The target is the DNA repair protein RecO from Acetatifactor, possibly just one domain of it: MQDYIWVTGIILKQSPAGEYDRRISLLTREKGKVAAFARGARKPGSRLAAATIPFSFGNFKLYEGRSSYTLSEADVKNYFEELRSDYIGACYGMYFAEVTDFCTREGNDEREMMKLLYQSLRALCAASLPNPLVRCIFECRTMAVNGEFPRDFTKEAFAELAGAGEAEDSTLYALRYITSSPVEKLYTFNVTNSVLGQLQAVADRYMKRFAGHQFKSLEVLQTLC

The starting design was a 63-residue minibinder: NGWVKIYKIIAKKIKKKFKKLRKKAKKKGDDKEAEKLYKKYKKILRKLKELLREMIGDEEDLQ

This is the structural model for those sequences.
């Protein structure tokens, strides 16, 4: 038990593990997506109780066992607390976490997905862009990171991309920007309602191909909106 | 934990929305639509509970 590592990560989900413990899914910079046990996290007064729920982001001290990690300490840097008083934003955050969990794997380099999730949650907290636009940017960039999104955005290709209609130039520019810009700069532009509608059409079409199922969080969100 | 508060707010909003829709359907005499809306409501509420089990640290607090 002397081989501790510190990782930077974000809690994606958790579940009970026996009477006193939690099993967590943690997306990390250093180790990809990891499963870990948070011993005693369910005991009264546990220091790990708050740190092991989504969307705790920060530094986590892991000890590597034979078959799994154990979480011993957490230094949370951002709880994304604004979402806890914004139930619509919280629904979008749950959706982003559900999609991220779907498309990330243990042992993979998931740094791009971790940065994207972090910046997307920040964008929801800032509330400076419409949540539907934040969603479209997140969806398109997620698919691009996973190699499941087009790279060529011409007017000629748009009918195939969206399933109907002629693209506005601003839509094509936005798609190029979303797929090629640094993750830290994705949430720096707004669009017209017309362009947003075109972005939504592309995102919806490709998300159906990308995921073979309906996300629970999206169904809840669509009911609320 | 603020996620319990979020669950309660979302559940209340969903309940209110479907109550309004079902009342509208019953006033029009569309009992089939009212039953369909009730089933939809129960389905969405189940999915919300599943999500919160993954988000809430102490699931006992939801029971």
């Amino acid at each position: 038990m002397q081989d501790y590592i510190w990782v930077t990560g974000i809690i994606l989900k958790q579940s009970p593990a026996g009477e006193y413990d939690r099993r967590i899914s943690l997306l990390t910079r250093e180790k990809g997506k990891v499963a870990a046990f948070a011993r005693g996290a369910r005991k009264p007064g546990s220091r790990l109780a708050a740190a092991t729920i989504p969307f705790s982001f920060g530094n986590f001290k892991l000890y590597e066992g034979r078959s799994s990690y154990t979480l011993s300490e957490a230094d949370v840097k951002n709880y994304f607390e604004e979402l806890r008083s914004d139930y619509i934003g919280a629904c979008y955050g749950m959706y982003f976490a559900e999609v991220t969990d779907f498309c990330t794997r243990e042992g993979n380099d998931e740094r791009e997905m971790m940065k994207l999730l972090y910046q997307s949650l920040r964008a929801l907290c800032a509330a400076s862009l419409p949540n539907p636009l934040v969603r479209c940017i997140f969806e398109c960039r997620t698919m691009a990171v996973n190699g499941e999104f087009p790279r060529d955005f011409t007017k000629e290709a748009f009918a195939e991309l969206a399933g109907a209609g002629e693209a506005e130039d601003s839509t094509l520019y936005a798609l190029r920007y979303i797929t090629s810009s640094p993750v830290e700069k994705l949430y720096t532009f707004n669009v017209t309602n017309s362009v947003l509608g075109q972005l939504q059409a592309v995102a919806d079409r490709y998300m159906k191909r990308f995921a073979g199922h309906q996300f629970k969080s999206l169904e809840v969100l669509q009911t609320l909106c | 934990n603020g996620w319990v508060k979020i669950y309660k707010i979302i559940a209340k909003k969903i309940k209110k929305k479907f109550k309004k829709l079902r009342k509208k359907a019953k006033k029009k005499g569309d009992d089939k639509e009212a039953e369909k809306l009730y089933k939809k409501y129960k389905k969405i509420l189940r999915k919300l509970k599943e999500l919160l089990r993954e988000m809430i640290g102490d699931e006992e607090d939801l029971q």

The binder laid two helices against the site. Helix 1 covered the target's R84, Y87, T223 and L224, while helix 2 ran past the target's K216, E219 and V220 toward P54, F55 and Q14. All structures and binding effects here were computed, and none was measured.

## Step 1: Positions 47 and 54

A quick pass on K47->Y and E54->Q, both in helix 2, predicted better binding. Y47 gave up the lysine's salt bridge to target E219 but still lay against E219 and K216. Q54 lost the glutamate's bridge to target K216, kept a backbone hydrogen bond to target Q14 and touched target K13. Binder K43 and E50 took over the bridges, which may have offset those losses. Neither change could be credited alone, and both entered the parent sequence.

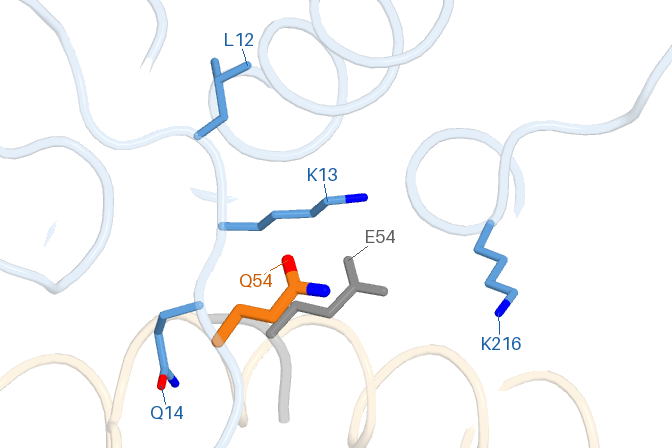
E54->Q near target K13, Q14 and K216, with the old side chain gray, the new one orange and target residues blue. Only one of the repeated predictions is pictured each time, with dashes for its possible hydrogen bonds; a bond that most other predictions lack is treated as absent in the text.

## Step 2: Positions 50 and 51

E50->I and L51->E, in helix 2, likely disfavored complex formation in the model. I50 lost the salt bridge to target K216 and found no lasting partner. L51 had rested against target K216 and S217, whereas E51 only grazed target M94. Removing a charge pair and putting a charge at a packing position could both have been costly.

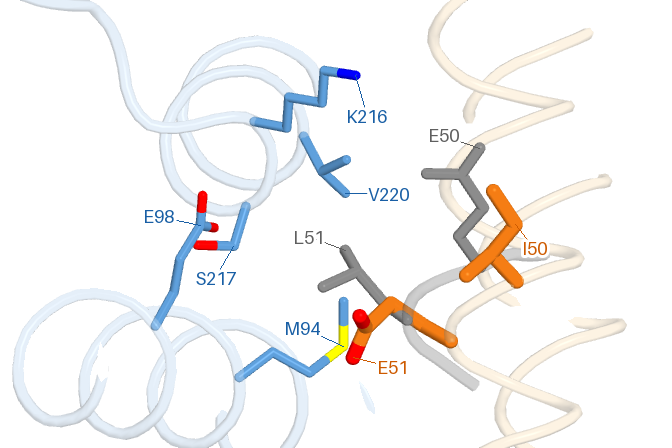
E50->I and L51->E with target M94, K216, S217 and V220.

## Step 3: Positions 3 and 6

The binder bearing W3->Q and I6->V, early in helix 1, was predicted to engage RecO less tightly than the parent sequence. Both smaller side chains largely let go of target R84. V6 still reached target Y87, but binder I9 and K13 no longer did. This end of the helix may have needed more nonpolar bulk.

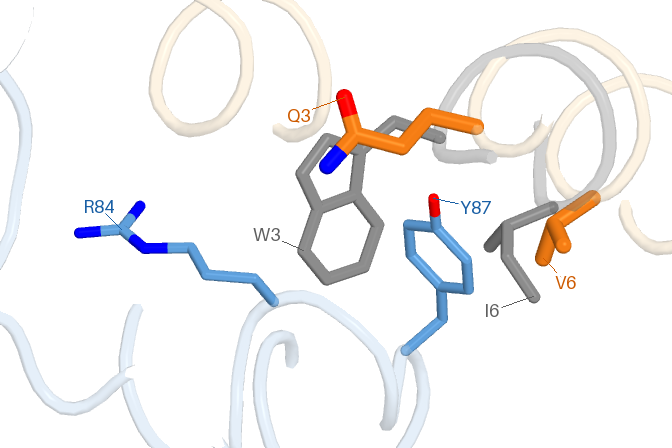
W3->Q and I6->V near target R84 and Y87, with the old binder laid onto the new pose.

## Step 4: Position 57

G57->D, in the loop after helix 2, seemed to help predicted binding. Glycine had offered target R22 only a backbone hydrogen bond, while aspartate formed a salt bridge with it. Binder W3 also settled against target F55 and A90. Pairing a carboxylate with the arginine was the likeliest source of the gain, and D57 was kept.

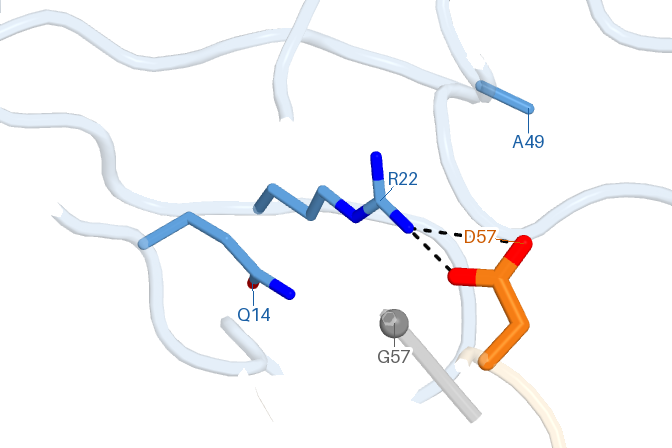
G57->D with target Q14, R22 and A49.

## Step 5: Positions 48 and 57

L48->F in helix 2 and D57->L in the loop strongly disfavored the modelled complex. F48 touched target V220, as leucine had. L57 leaned on target I53 but could not bridge to R22. Losing that charge pair probably hurt, although the larger ring at 48 may also have fitted poorly.

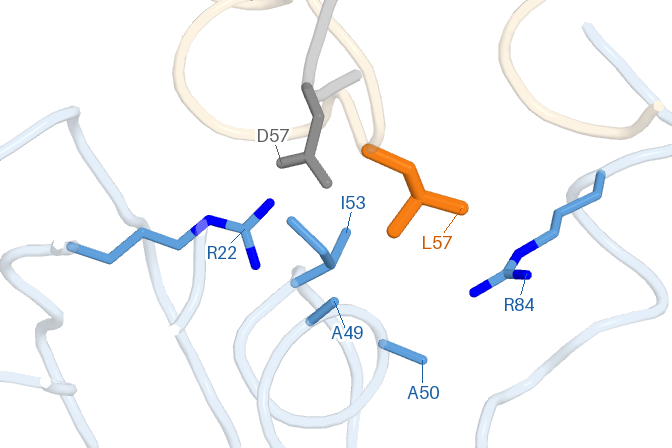
D57->L with target R22, A49, A50 and I53.

## Step 6: Positions 17 and 48

With K17->F in helix 1 and L48->H in helix 2, the binder was expected to hold RecO far less tightly than the parent sequence. F17 stayed against target T223 but lacked the lysine's hydrogen bond to its backbone. H48 left target V220 and only brushed M94. A polar ring was plausibly a poor substitute for leucine beside a valine, though either change could have contributed.

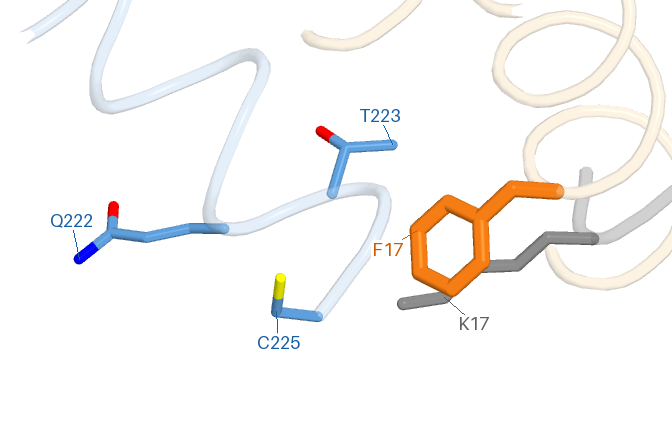
K17->F with target Q222, T223 and C225.

## Step 7: Position 47

A quick pass on Y47->N, in helix 2, suggested no real shift in predicted binding. Asparagine stayed against target K216 and replaced the ring's packing on target E219 with a hydrogen bond. These charged neighbors apparently accepted either kind of contact. The parent sequence retained Y47.

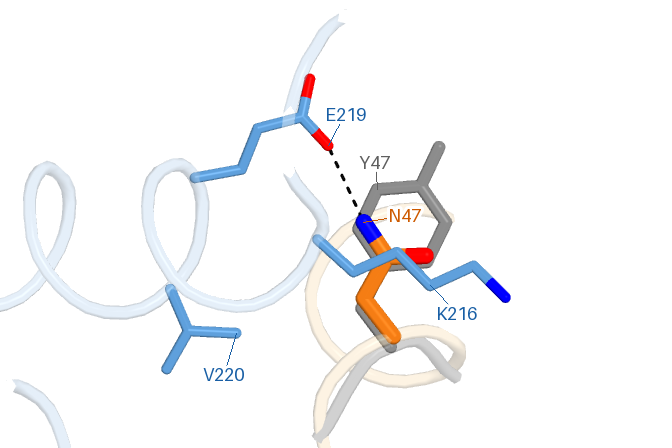
Y47->N with target K216, E219 and V220.

## Step 8: Positions 51 and 57

L51->I in helix 2 and D57->E in the loop likely worked against complex formation, by the model's estimate. The binder shifted on the target. I51 lost leucine's contact with target S217, and E57 lost the bridge to target R22, only skimming R42. Isoleucine branches close to the backbone and may have fitted differently, but the movement made the cause hard to assign.

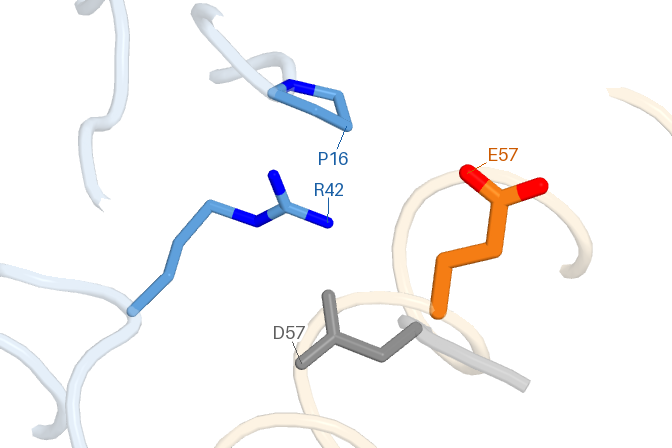
D57->E near target P16 and R42, with the old binder laid onto the new pose.

## Step 9: Position 10

The binder bearing I10->V, in helix 1, was predicted to engage RecO about as tightly as the parent sequence. One carbon smaller, valine lost target C91 but still packed against Y87 and L224, which appeared to be enough. I10 stayed for the next step.

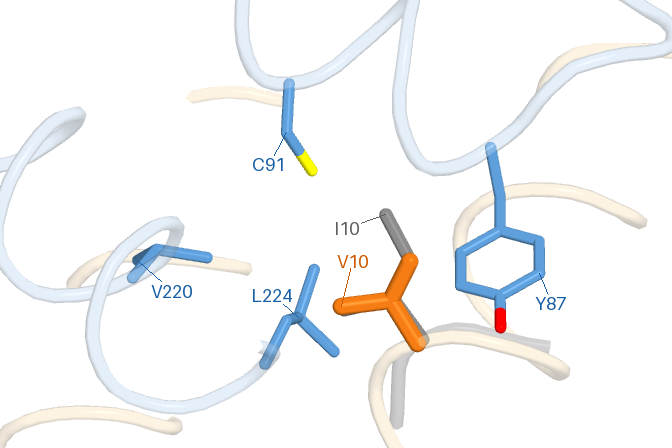
I10->V with target Y87, C91, V220 and L224.

## Step 10: Positions 2 and 13

G2->L and K13->H, both in helix 1, seemed to hurt predicted binding badly. L2 pressed against target R84, which glycine had hardly reached. H13 kept the lysine's packing on target Y87 and added a hydrogen bond to it. Farther away, binder Q54 lost a hydrogen bond to the backbone of target Q14, but the contacts did not explain so large a drop.

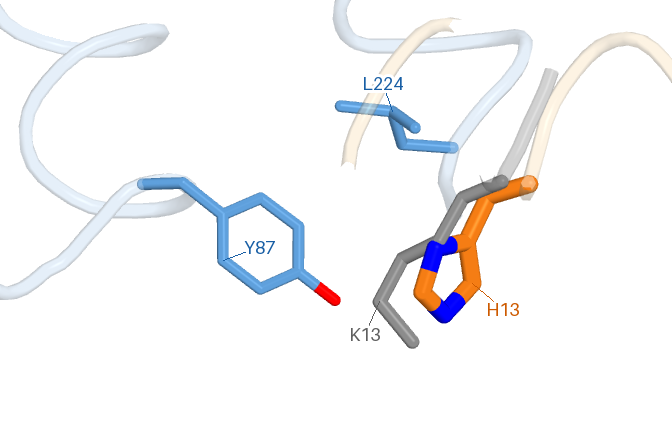
K13->H with target Y87 and L224.

## Step 11: Positions 2 and 6

G2->W and I6->Y, early in helix 1, were computed to disfavor complex formation strongly. W2 reached target L83 and R84, and Y6 went beyond isoleucine's packing to hydrogen-bond with the target backbone along L83 to Y87. Meanwhile, binder W3 lost target R84 and binder I10 lost target Y87. The big rings may have crowded their neighbors out of place, so extra contacts need not mean a better fit.

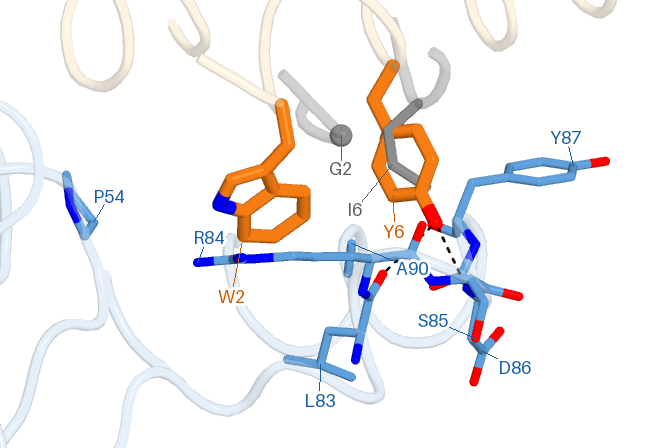
G2->W and I6->Y with target L83, R84, D86, Y87 and A90.

## Step 12: Positions 10 and 55

The binder bearing I10->V in helix 1 and M55->F at the end of helix 2 was predicted to grip RecO more tightly than the parent sequence. V10 behaved as in step 9. Methionine had touched target P54 and F55, and the new ring added target I53 and M94, covering more of this hydrophobic patch. Since I10->V alone had been neutral, M55->F probably supplied the gain. Both changes were carried forward.

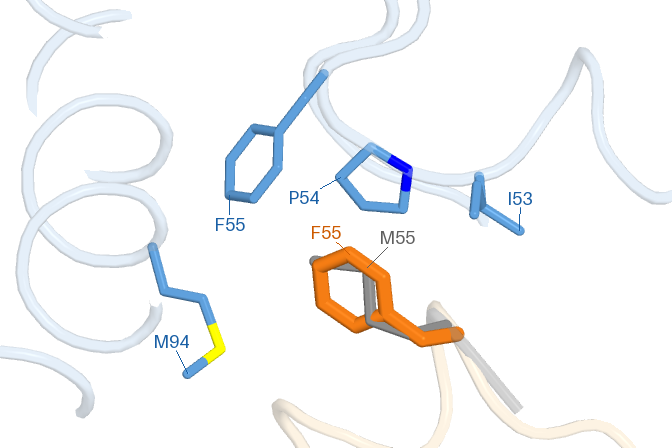
M55->F with target I53, P54, F55 and M94.

## Step 13: Position 55

A quick pass on the binder's F55->Q predicted much weaker binding. Glutamine hydrogen-bonded to target Q14 and still touched P54, but abandoned target I53, F55 and M94. The polar contact apparently could not repay the loss of hydrophobic packing at the end of helix 2.

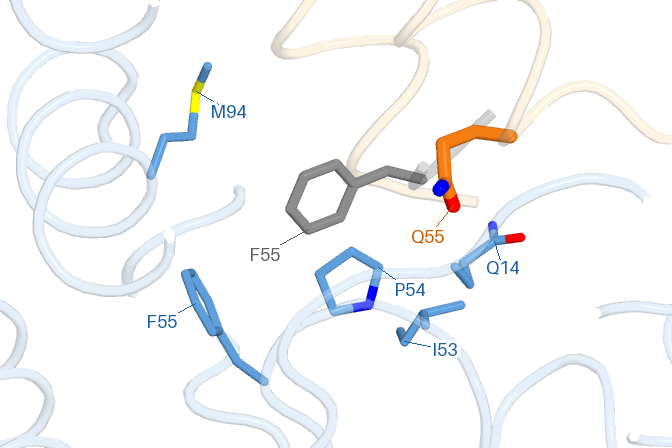
The binder's F55->Q with target Q14, I53, P54, F55 and M94.

## Step 14: Position 43

K43->R, in helix 2, likely left complex formation unaffected in the model. Arginine made the same salt bridge to target E219 as lysine, suggesting that either positive side chain could serve. K43 remained.

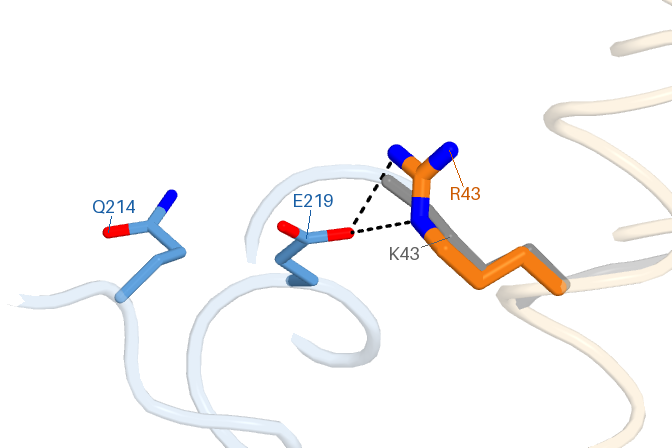
K43->R with target Q214 and E219.

## Step 15: Position 18

With F18->E in helix 1, the binder was expected to engage RecO about as tightly as the parent sequence. Glutamate lost the ring's contact with target T223, and binder K17 lost its hydrogen bond there. Binder Y41 came to rest against T223, perhaps compensating. The change was not adopted.

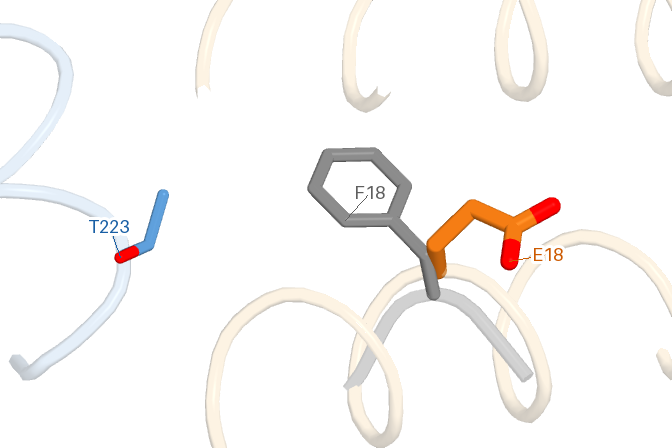
F18->E with target T223.

## Step 16: Positions 17 and 54

K17->H in helix 1 and Q54->D in helix 2 seemed neutral for predicted binding. H17 lay against target T223 without the lysine's hydrogen bond. The shorter D54 lost target K13 and the bond to Q14's backbone, but its own backbone still bonded to Q14 and it still touched target P54. Main-chain contact may have mattered more at 54 than side-chain identity. Neither change was kept.

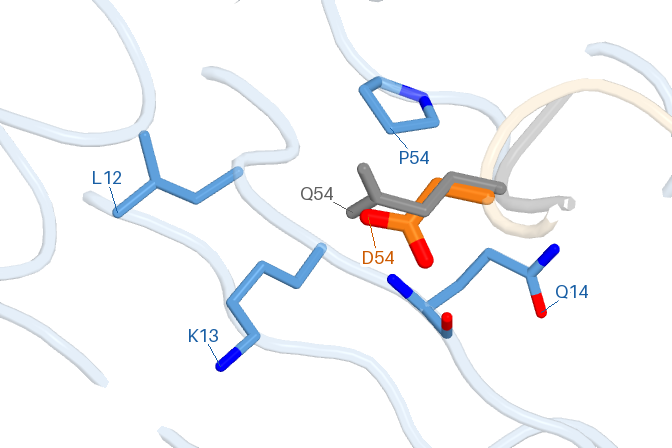
Q54->D with target L12, K13, Q14 and P54.

## Step 17: Position 47

Y47->F, in helix 2, likely made no difference to the modelled complex. Phenylalanine lay against target K216 and E219 just as tyrosine had, so the hydroxyl appeared dispensable. Y47 stayed in place.

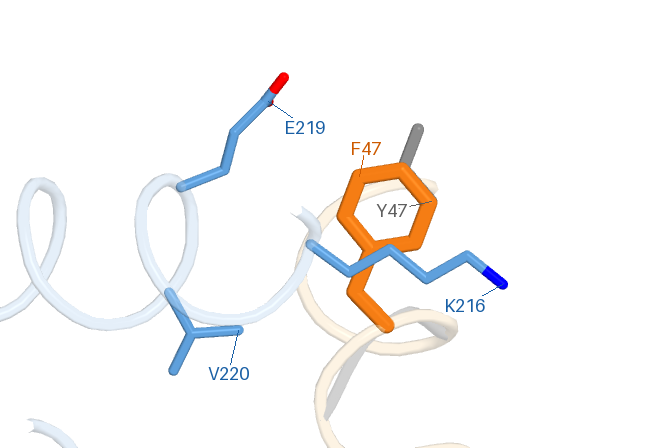
Y47->F with target K216, E219 and V220.

## Step 18: Positions 51 and 57

The binder bearing L51->M in helix 2 and D57->E in the loop was predicted to match the parent sequence. Flexible methionine preserved leucine's packing on target S217 and V220 and also reached M94. E57 bridged to target R22 and R42, as D57 did by then. This hinted that isoleucine had been the problem in step 8, although the parent sequence had changed in between. Neither change was adopted.

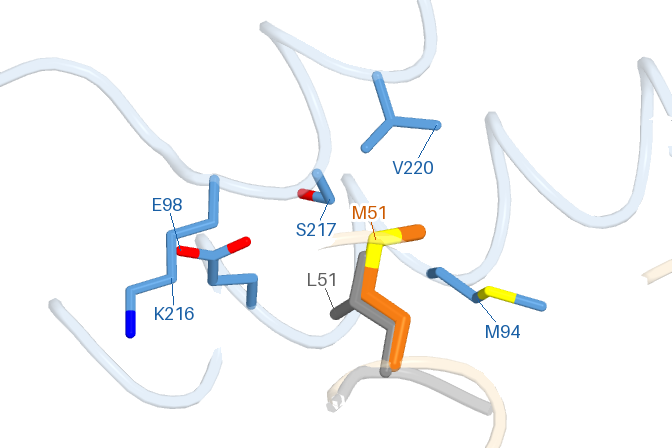
L51->M with target M94, K216, S217 and V220.

## The best design and what RecO wants

The best design came from step 12 and carried I10->V, K47->Y, E54->Q, M55->F and G57->D. It was predicted to bind far better than the start, with a confidently modelled interface.

Its sequence was: NGWVKIYKIVAKKIKKKFKKLRKKAKKKGDDKEAEKLYKKYKKILRYLKELLRQFIDDEEDLQ

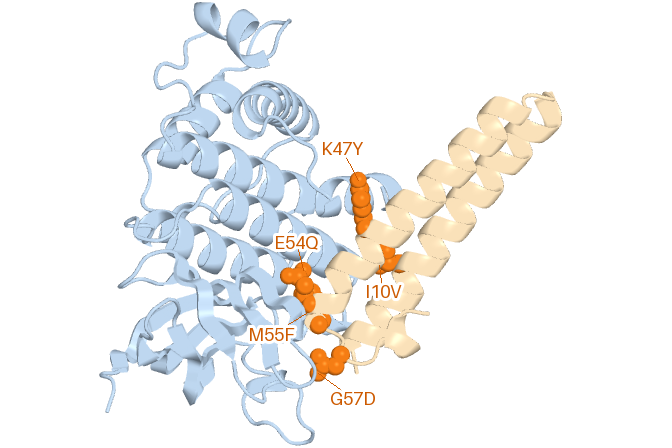
The final complex, with the target pale blue, the binder pale orange and side chains that differ from the start as orange spheres.

The predictions most clearly favor a large hydrophobic side chain at binder position 55, against target I53, P54, F55 and M94, and an acidic one at 57, facing target R22 and R42. Along helix 2, they support leucine at 48 and leucine or methionine at 51, over target V220 and S217. Flanking these were salt bridges from binder K43 (or arginine) to target E219 and from binder E50 to target K216.

On helix 1, the predictions favor keeping W3, I6 and K13, with isoleucine or valine at 10, around target R84, Y87 and L224. Binder positions 17, 18, 47 and 54 each tolerated some variation.

The clearest thing to avoid is a polar residue like glutamine at binder position 55. The predictions also discourage bulk at 2, rings at 6 or 48, shrinking 3 and 6 together, glutamate or isoleucine at 51, and leucine at 57, though each of these warnings rests on paired changes.